Scientist: The target is nicotinamide-nucleotide adenylyltransferase: MRIGILIGRFQPLHKGHVEAIAFSLQYSDKLFIVIGSSEKNNQKRNPFTFEERKNMFKLAINFRSMNDKAIKIVPITDAKDHLEWVKSINNTIGDYNVIFTNDELTEKLFKKQNVEVINVPLLDREELSGTEVRKRLELDKDWQDLVMPIVAEYLVKINASDRIKSII

The starting antibody Fv, numbered sequentially along each chain, with H: and L: marking heavy and light residues and target residues left unprefixed, is: VH: QVQLQQSGSEMARPGASVKLPCKASGDDFTDGFFHWVKQRHGHGPEWIGNIFIELDMINYAEKFKNKVTLTVDRSSRTVYMHLSRLTSEDSAVYYCTRWDSEYEGFYWGQGTSLTVSS VL: DILMTQTPLSLPVSLGDQASISCRSSQNLRDAFGVYNLEWYLQRPGQSPKLLIYKASNRFSGVPDRFSGSGSGTDFTLKISRVEAEDLGIYYCFQHNYLPFTFGGGTKLEIK

Predicted structure:
């Protein structure tokens, strides 16, 4: 049984992340989606709560008819240092075999844990980044193209553009 | 296993409104989409819209946006489709359906036959 | 809206024949996942539609292997290698990649 993890902030969920889930499920029997900085919200870089981010994933997974029984969504808070952060992940998830990431720091940390690291090729698109989506949301311009339509509807429902504009 | 119970037949007058129930059994009532489909006799099915119950996220096909309202009663585990200002063109079988990710397919209710006549 | 065009509208066959049904979408159905949420249903008289094929080519559980689906982009095909009496009815294709979700107009498989 191969158990994979996909780690990120997902602020917000965008099309690149959705591609990463689909890719990861080709190489895993079960996938944990680890939402980092889960305690942070209402900040320029972290505008959405853990629950809002979890809801975006639920909508995306169900809308695309993915195997939601194979997917678990878990929160991880920030830690004082990287060792504590990895320990928190291990305590939350237990045993896992593979991590799907393109983040160099994350790769280094988990290679030390005797965990296979697989890069996700589709996350490297420059326009598909949390930073670009948040920038476009603040302008309320052309951001819908970067997220799934059902996630776009959710972002409107929670007043995402107005929220980001109001953050100092 | 998900089972979807619909009423068998409904009668209504032109200009009235009706409320069609879809009662779900099973473990995951709020986690996923319920869909509604219209099928007039002798015609192909038409997707009306859906609801994601946990988040109260509702989508309608444009054709039905001013005809249909979807609501839910969580305590009775029932999704309702409200049809307003009925005409004879609303006479059809109305199915509720639900995606099941384990089997990667939609389960269909048996359908409600709505007849609109004076 | 994505138009789903099925051909033929009626397909008369003898039992044991091979049958082929076409479904064409008005735009490419491939999404960011690289997945076609394109389904084939059979509807027998007085029954709800029953799923045969999902994701363009995967047989649903319990569906006989005489049914096969294929296609990509805008063009999709359902084949029945040897038609049996239980296969008679109306076949619909259905896309659920893009809102609003849309059905094809149907193909009636019937005895000559």
């Amino acid at each position: 049984m191969r158990i994979g993890i996909l780690i990120g902030r997902f602020q917000p969920l965008h099309k690149g992340h959705v591609e990463a889930i689909a890719f990861s499920l080709q190489y895993s029997d079960k996938l944990f989606i680890v939402i980092g900085s889960s305690e942070k919200n209402n900040q320029k870089r972290n505008p959405f709560t853990f629950e809002e981010r979890k809801n975006m994933f639920k909508l995306a997974i169900n809308f695309r008819s993915m195997n939601d029984k194979a997917i678990k969504i878990v929160p991880i808070t920030d830690a004082k240092d990287h060792l504590e952060w990895v320990k928190s992940i291990n305590n939350t998830i237990g045993d896992y075999n593979v991590i799907f990431t393109n983040d160099e720091l994350t790769e280094k940390l988990f290679k030390k844990q005797n965990v296979e690291v697989i890069n996700v090729p589709l996350l490297d698109r420059e326009e598909l980044s949390g930073t670009e989506v948040r920038k476009r949301l603040e302008l309320d311009k052309d951001w819908q193209d970067l997220v799934m339509p059902i996630v776009a509807e959710y972002l409107v429902k929670i007043n995402a553009s107005d929220r980001i504009k109001s953050i100092i | 296993q998900v089972q979807l119970q619909q009423s068998g037949s409904e009668m209504a007058r032109p200009g009235a409104s009706v409320k069609l129930p879809c009662k779900a059994s099973g473990d995951d009532f709020t986690d996923g989409f319920f869909h509604w489909v219209k099928q007039r006799h002798g015609h192909g099915p038409e997707w009306i819209g859906n609801i994601f119950i946990e988040l109260d996220m509702i989508n309608y096909a444009e054709k039905f946006k001013n005809k249909v309202t979807l609501t839910v009663d969580r305590s009775s585990r029932t999704v309702y489709m409200h049809l307003s200002r009925l005409t004879s063109e609303d006479s059809a079988v109305y199915y509720c359906t639900r995606w099941d990710s384990e089997y990667e397919g939609f389960y269909w209710g048996q359908g409600t036959s709505l007849t609109v006549s004076s | 809206d994505i138009l789903m065009t099925q051909t033929p509208l009626s397909l008369p066959v003898s039992l044991g024949d091979q049958a082929s049904i076409s479904c064409r979408s008005s735009q490419n159905l491939r999404d960011a996942f690289g997945v076609y949420n394109l389904e084939w249903y059979l509807q027998r008289p007085g029954q709800s539609p029953k799923l045969l094929i999902y994701k363009a080519s995967n047989r649903f559980s319990g569906v006989p292997d005489r049914f096969s689906g294929s296609g990509s982009g805008t063009d999709f095909t359902l084949k029945i290698s040897r038609v049996e009496a239980e296969d008679l009815g109306i076949y619909y294709c259905f896309q659920h990649n893009y809102l609003p979700f849309t059905f094809g107009g149907g193909t009636k498989l019937e005895i000559k």

All structures and binding effects here are model predictions, so experiments might show something different.

What happens with H:D31T and H:D56E together?

Colleague: The pair is predicted to be neutral, so the starting design remains the template. H:D31 in CDR-H1 sits near the like charge of D68, and threonine removes that pairing while only grazing N62 and D68. In CDR-H2, either acid at H:56 just brushes K157.

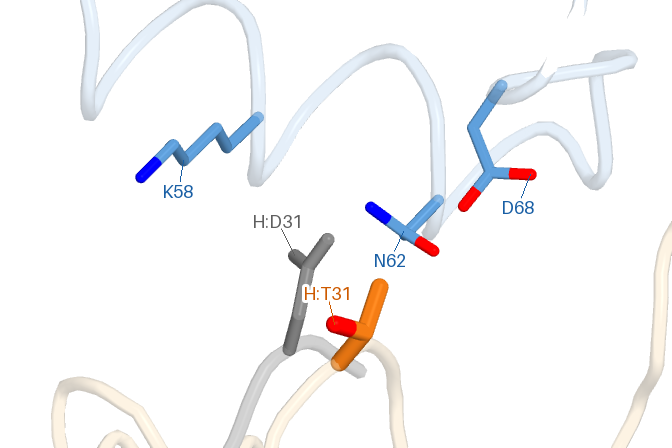
H:D31T is shown with K58, N62 and D68, with the old side chain gray, the new one orange and target residues blue. These views use one predicted model apiece and draw its polar contacts as dashes; a bond that most other predictions lack is treated as absent in the text.

Scientist: What about L:N37S in CDR-L1?

Colleague: The modelled interaction is essentially unchanged, and the template stays. Asparagine hydrogen-bonds to the backbone of R64, which the shorter serine hardly reaches. That suggests the bond is dispensable.

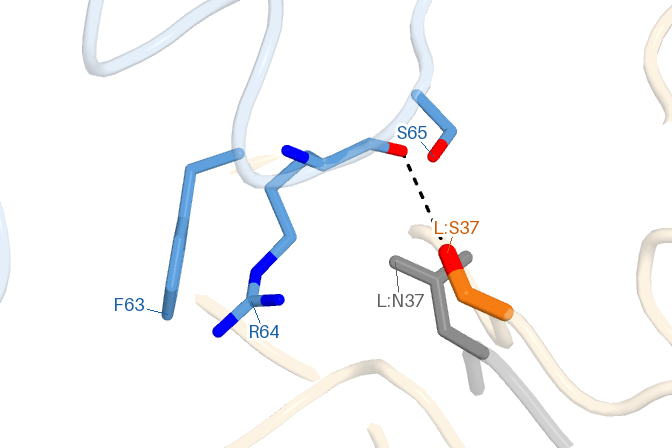
L:N37S is shown beside F63, R64 and S65.

Scientist: How does a mutant with H:L55R and H:D56G fare?

Colleague: The predicted effect is strongly negative. In the template, H:L55 rests against N55 and L59, while H:D56 skims K157. The mutant cannot be placed reliably, so its contacts are unknown. Arginine may suit the leucine's site poorly, or glycine may loosen CDR-H2.

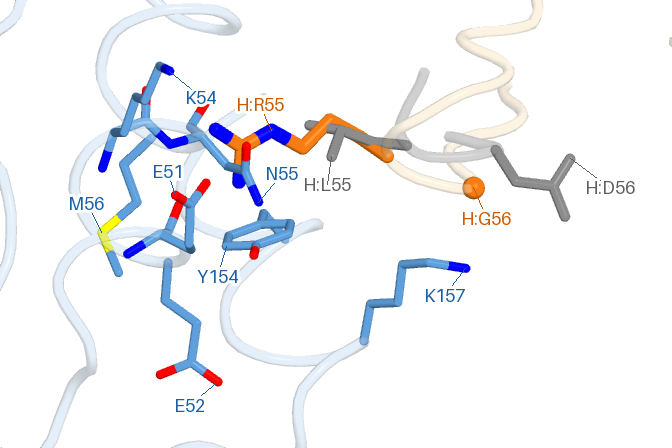
H:L55R and H:D56G are laid onto the template's pose near E51, E52, K54, N55, M56, Y154 and K157.

Scientist: And H:F33Y with L:N97L?

Colleague: The modelled interaction gets much weaker. H:F33 normally nestles against N62, F63 and I150, and L:N97 in CDR-L3 lies at the edge of F63 and R64. No dependable arrangement emerges for the mutant. An added hydroxyl could be costly in that largely nonpolar patch, but the leucine may also contribute.

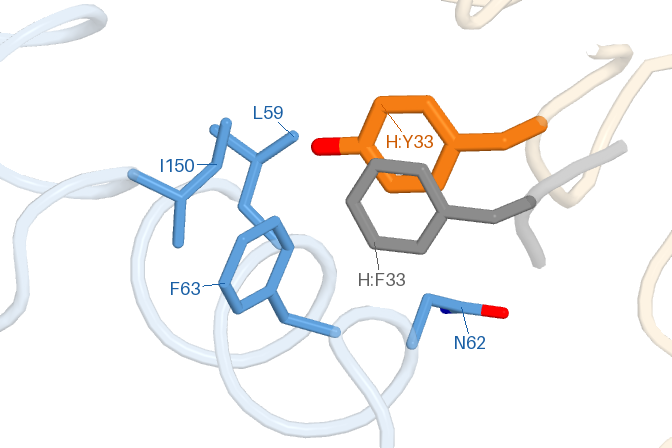
H:F33Y is shown among L59, N62, F63 and I150.

Scientist: What comes of combining H:D31T, L:F33A and L:H96D?

Colleague: This mutant is predicted to be beneficial and becomes the template. In CDR-L3, L:H96 has only glancing contact with F63 and S65, whereas aspartate forms a salt bridge with R64. L:F33 lies against V18, A22, R64 and M66, while the small alanine meets S65 instead. H:T31 again removes an acid near D68. The binder shifts, and L:N37 loses its bond to the R64 backbone. The new charge pair is a plausible source of the gain, though no replacement is isolated.

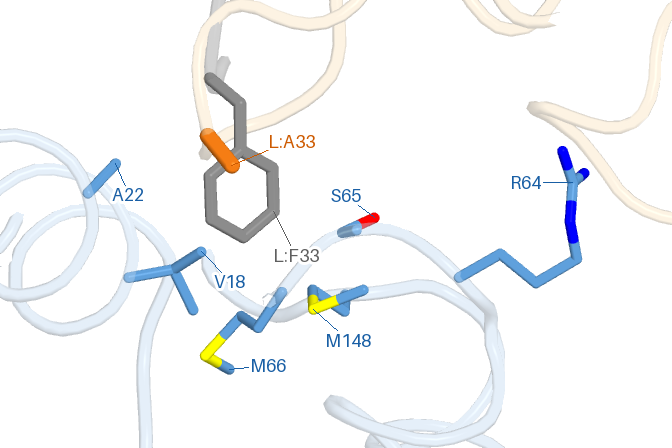
L:F33A is shown with V18, A22, R64, S65, M66 and M148.

Scientist: On that template, what does L:N97W do?

Colleague: It is predicted to be deleterious. Asparagine only brushes F63 and P149, while tryptophan presses against F63, R64, M148 and P149. R64 also trades its salt bridge with L:D96 for one with L:D31. The large ring may disturb the arginine's surroundings despite making more contact.

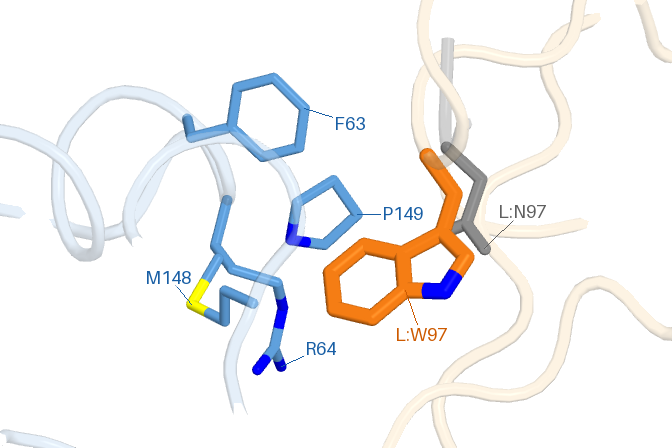
L:N97W is shown against F63, R64, M148 and P149.

Scientist: Suppose the replacements are H:F33Y, H:F52S and H:L55S.

Colleague: Then the predicted effect is strongly negative. The original side chains together cover N55, L59, N62, F63 and I150, and the mutant has no trustworthy placement. The serines probably strip away much of the nonpolar contact around L59. H:F33Y again comes with other changes, so its share is uncertain.

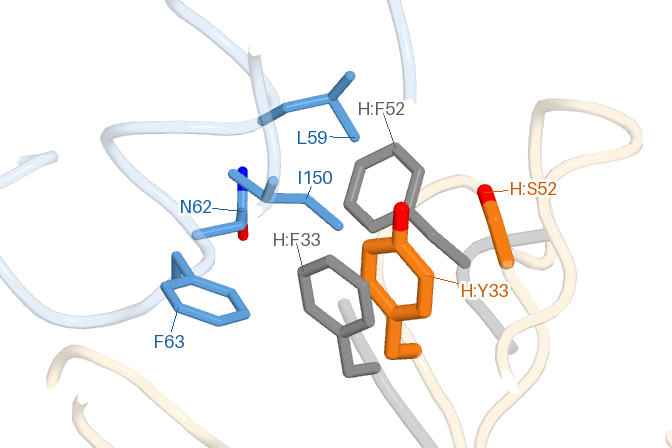
H:F33Y and H:F52S are laid onto the template's pose beside L59, N62, F63 and I150.

Scientist: What about L:A33Y together with L:N97W?

Colleague: The modelled interaction gets weaker, so neither is kept. Tyrosine exchanges alanine's contact with S65 for E19, F23 and P121. Tryptophan leans on F63, R64 and M148, where asparagine makes little contact. Since L:N97W is deleterious alone, it may account for the loss.

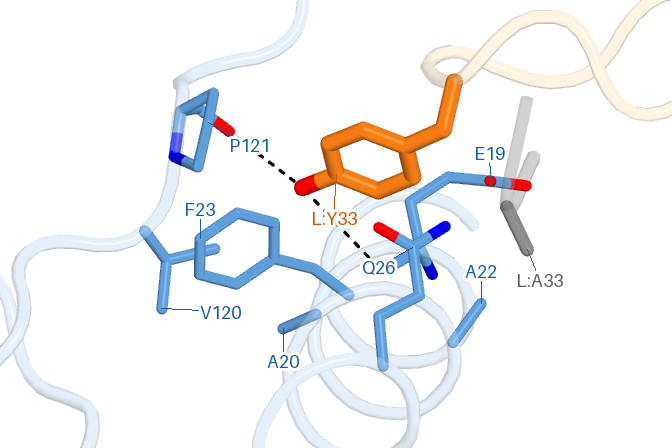
L:A33Y is shown near E19, F23 and P121, with the old binder laid onto the new pose.

Scientist: And L:A33Y together with H:N59H?

Colleague: The predicted effect is positive, and both enter the template. In CDR-H2, H:N59 scarcely reaches I150 and E153, while histidine lies against E153 and hydrogen-bonds to it. L:Y33 leaves S65 for E19, making a hydrogen bond through its own backbone. Elsewhere, H:F52 gains contact with K58, H:M57 with I150 and H:S101 with N67, although the bridge from L:D96 to R64 disappears. Histidine's longer reach toward the glutamate may help, but either replacement could carry the gain.

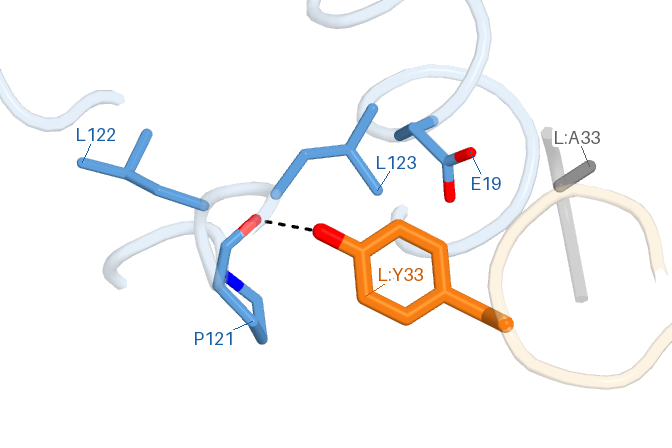
L:A33Y is shown with E19, P121, L122 and L123, with the old binder laid onto the new pose.

Scientist: How does L:N97W alone behave in this background?

Colleague: It is again predicted to be deleterious. Light contact with F63 and R64 gives way to a ring set against R64. This template already lacks the L:D96 salt bridge, so breaking it cannot be the general explanation. Unwelcome bulk beside R64 fits the tryptophan mutants better.

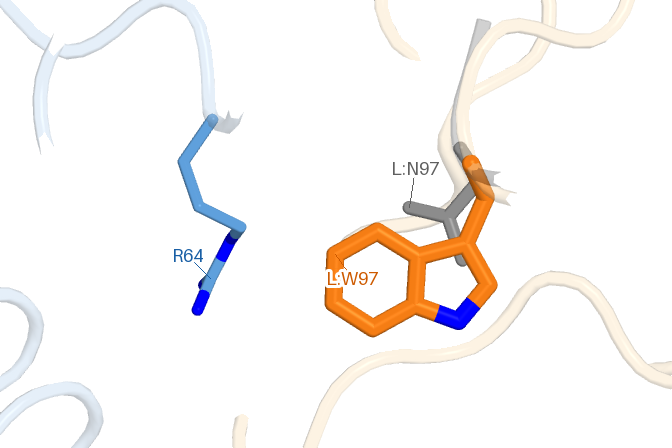
L:N97W is shown next to R64.

Scientist: What does H:M57L do in CDR-H2?

Colleague: The modelled interaction gets weaker. Methionine spans L59, I150, E153 and Y154, and leucine keeps all of these but Y154. Both are hydrophobic, so the longer, flexible, unbranched chain seems to fit better between these helices.

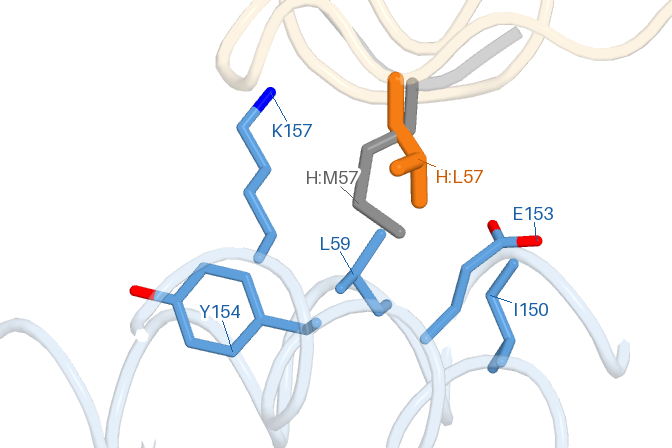
H:M57L is shown among L59, I150, E153, Y154 and K157.

Scientist: How about H:E54D, H:D100S and L:N97W?

Colleague: That combination has a negative predicted effect. The shorter acid at H:54 keeps the salt bridge to K58 but no longer lies along the lysine. H:100 in CDR-H3 has no stable target contact either way. Tryptophan again meets R64, and H:D28 loses its salt bridge with K69. With L:N97W present, the heavy-chain replacements cannot be judged separately.

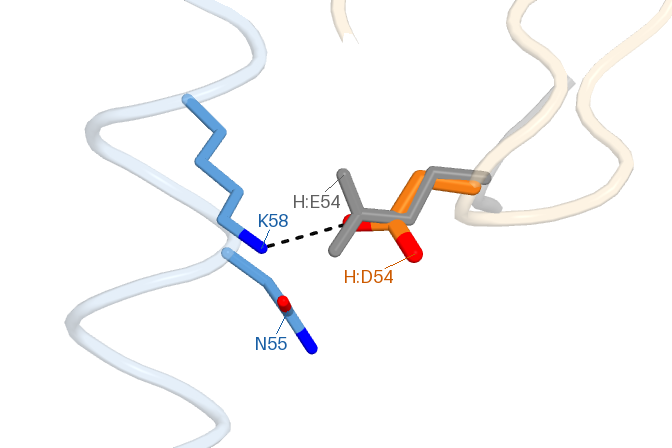
H:E54D is shown beside N55 and K58.

Scientist: What follows from H:F106H with L:Y33I?

Colleague: This mutant is predicted to be strongly deleterious. H:F106 in CDR-H3 grazes S65, and histidine has no lasting contact. Isoleucine at L:33 touches V18, E19 and A22 but lacks the backbone hydrogen bond to E19. H:S101 and H:E102 gain contacts around M66 and N67, yet H:F52 loses K58, H:M57 loses I150 and H:W99 loses S65. Such scattered changes suggest that the loops sit differently on the target.

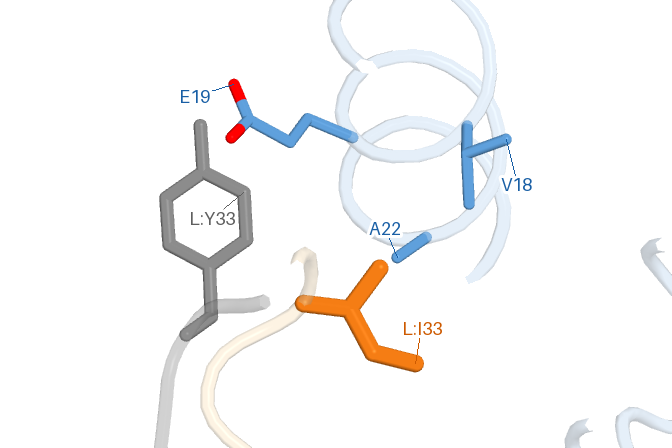
L:Y33I is shown with V18, E19 and A22, with the old binder laid onto the new pose.

Scientist: And H:F34Y in CDR-H1?

Colleague: The modelled interaction gets stronger, making this the template. Neither ring has steady contact with the target, so direct contacts do not explain it. H:T31 now meets K58 and H:S101 hydrogen-bonds to the M66 backbone, although H:D28 comes near the like charge of D68. An indirect adjustment of the loops is possible.

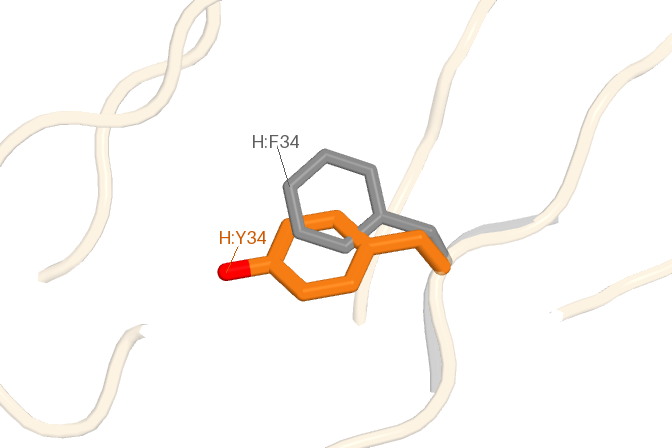
H:F34Y is shown with no target residue close enough to be drawn.

Scientist: What happens with H:D28V and H:L55T?

Colleague: The predicted effect is strongly negative. Valine at H:28 escapes D68 but gives up the salt bridge to K69. Threonine at H:55 keeps leucine's contacts with N55 and Y154 but loses L59. The links from H:T31 to K58, H:S101 to M66 and L:D31 to R64 also go, despite new contacts for H:F33 and H:M57. Lost charge pairing and reduced hydrophobic contact may both matter.

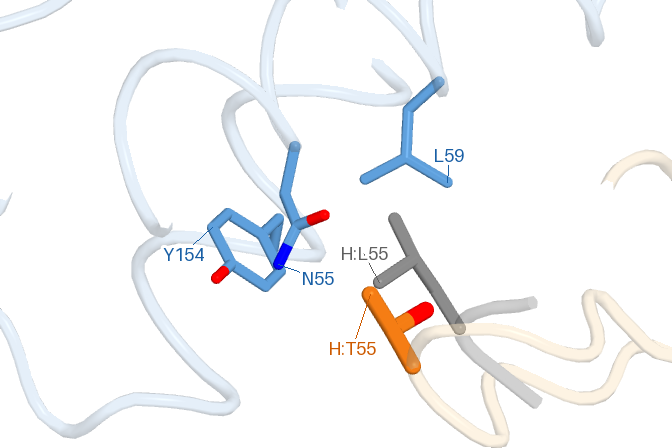
H:L55T is shown beside N55, L59 and Y154.

Scientist: Which design is best overall?

Colleague: The template carrying H:D31T, H:F34Y, H:N59H, L:F33Y and L:H96D. Its modelled interaction is much stronger than the starting design's, and its interface is predicted with confidence. Its sequence is: VH: QVQLQQSGSEMARPGASVKLPCKASGDDFTTGFYHWVKQRHGHGPEWIGNIFIELDMIHYAEKFKNKVTLTVDRSSRTVYMHLSRLTSEDSAVYYCTRWDSEYEGFYWGQGTSLTVSS VL: DILMTQTPLSLPVSLGDQASISCRSSQNLRDAYGVYNLEWYLQRPGQSPKLLIYKASNRFSGVPDRFSGSGSGTDFTLKISRVEAEDLGIYYCFQDNYLPFTFGGGTKLEIK

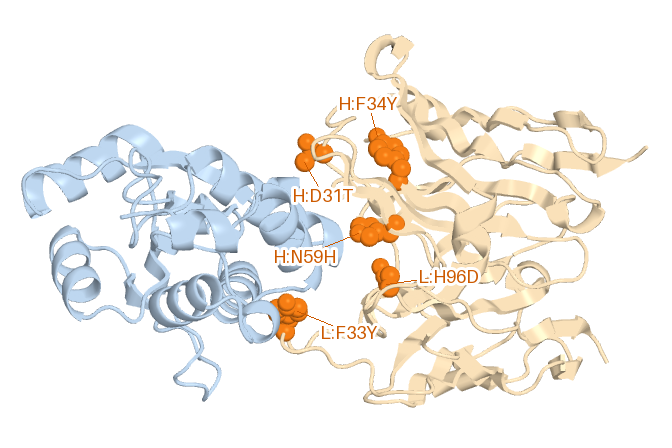
The whole final complex is shown with the target pale blue, the binder pale orange and side chains that differ from the start as orange spheres.

Scientist: So what does this target want from a binder?

Colleague: The predictions favor a hydrophobic core over the helical surface around L59, F63, I150 and Y154. That means phenylalanines at H:33 and H:52, leucine at H:55 and flexible methionine at H:57, with L:L99 and L:F101 against F63.

Around the core, they favor acids facing the target's basic residues: H:D28 with K69, H:E54 with K58 and L:D31 with R64. H:H59 hydrogen-bonds to E153, while H:W99, H:S101 and L:K55 hold the stretch from S65 to K69. Tyrosine is favored at H:34, apparently indirectly. L:Y33 ends up against K15, V18, R64 and M148, but its partners vary between models, and L:D96 is retained without a lasting salt bridge, so their roles are less certain.

The predictions argue against tryptophan at L:97 and leucine at H:57. They also disfavor more polar side chains at H:33, H:52 and H:55, and the pairing of H:F106H with L:Y33I, though that evidence comes only from combined replacements.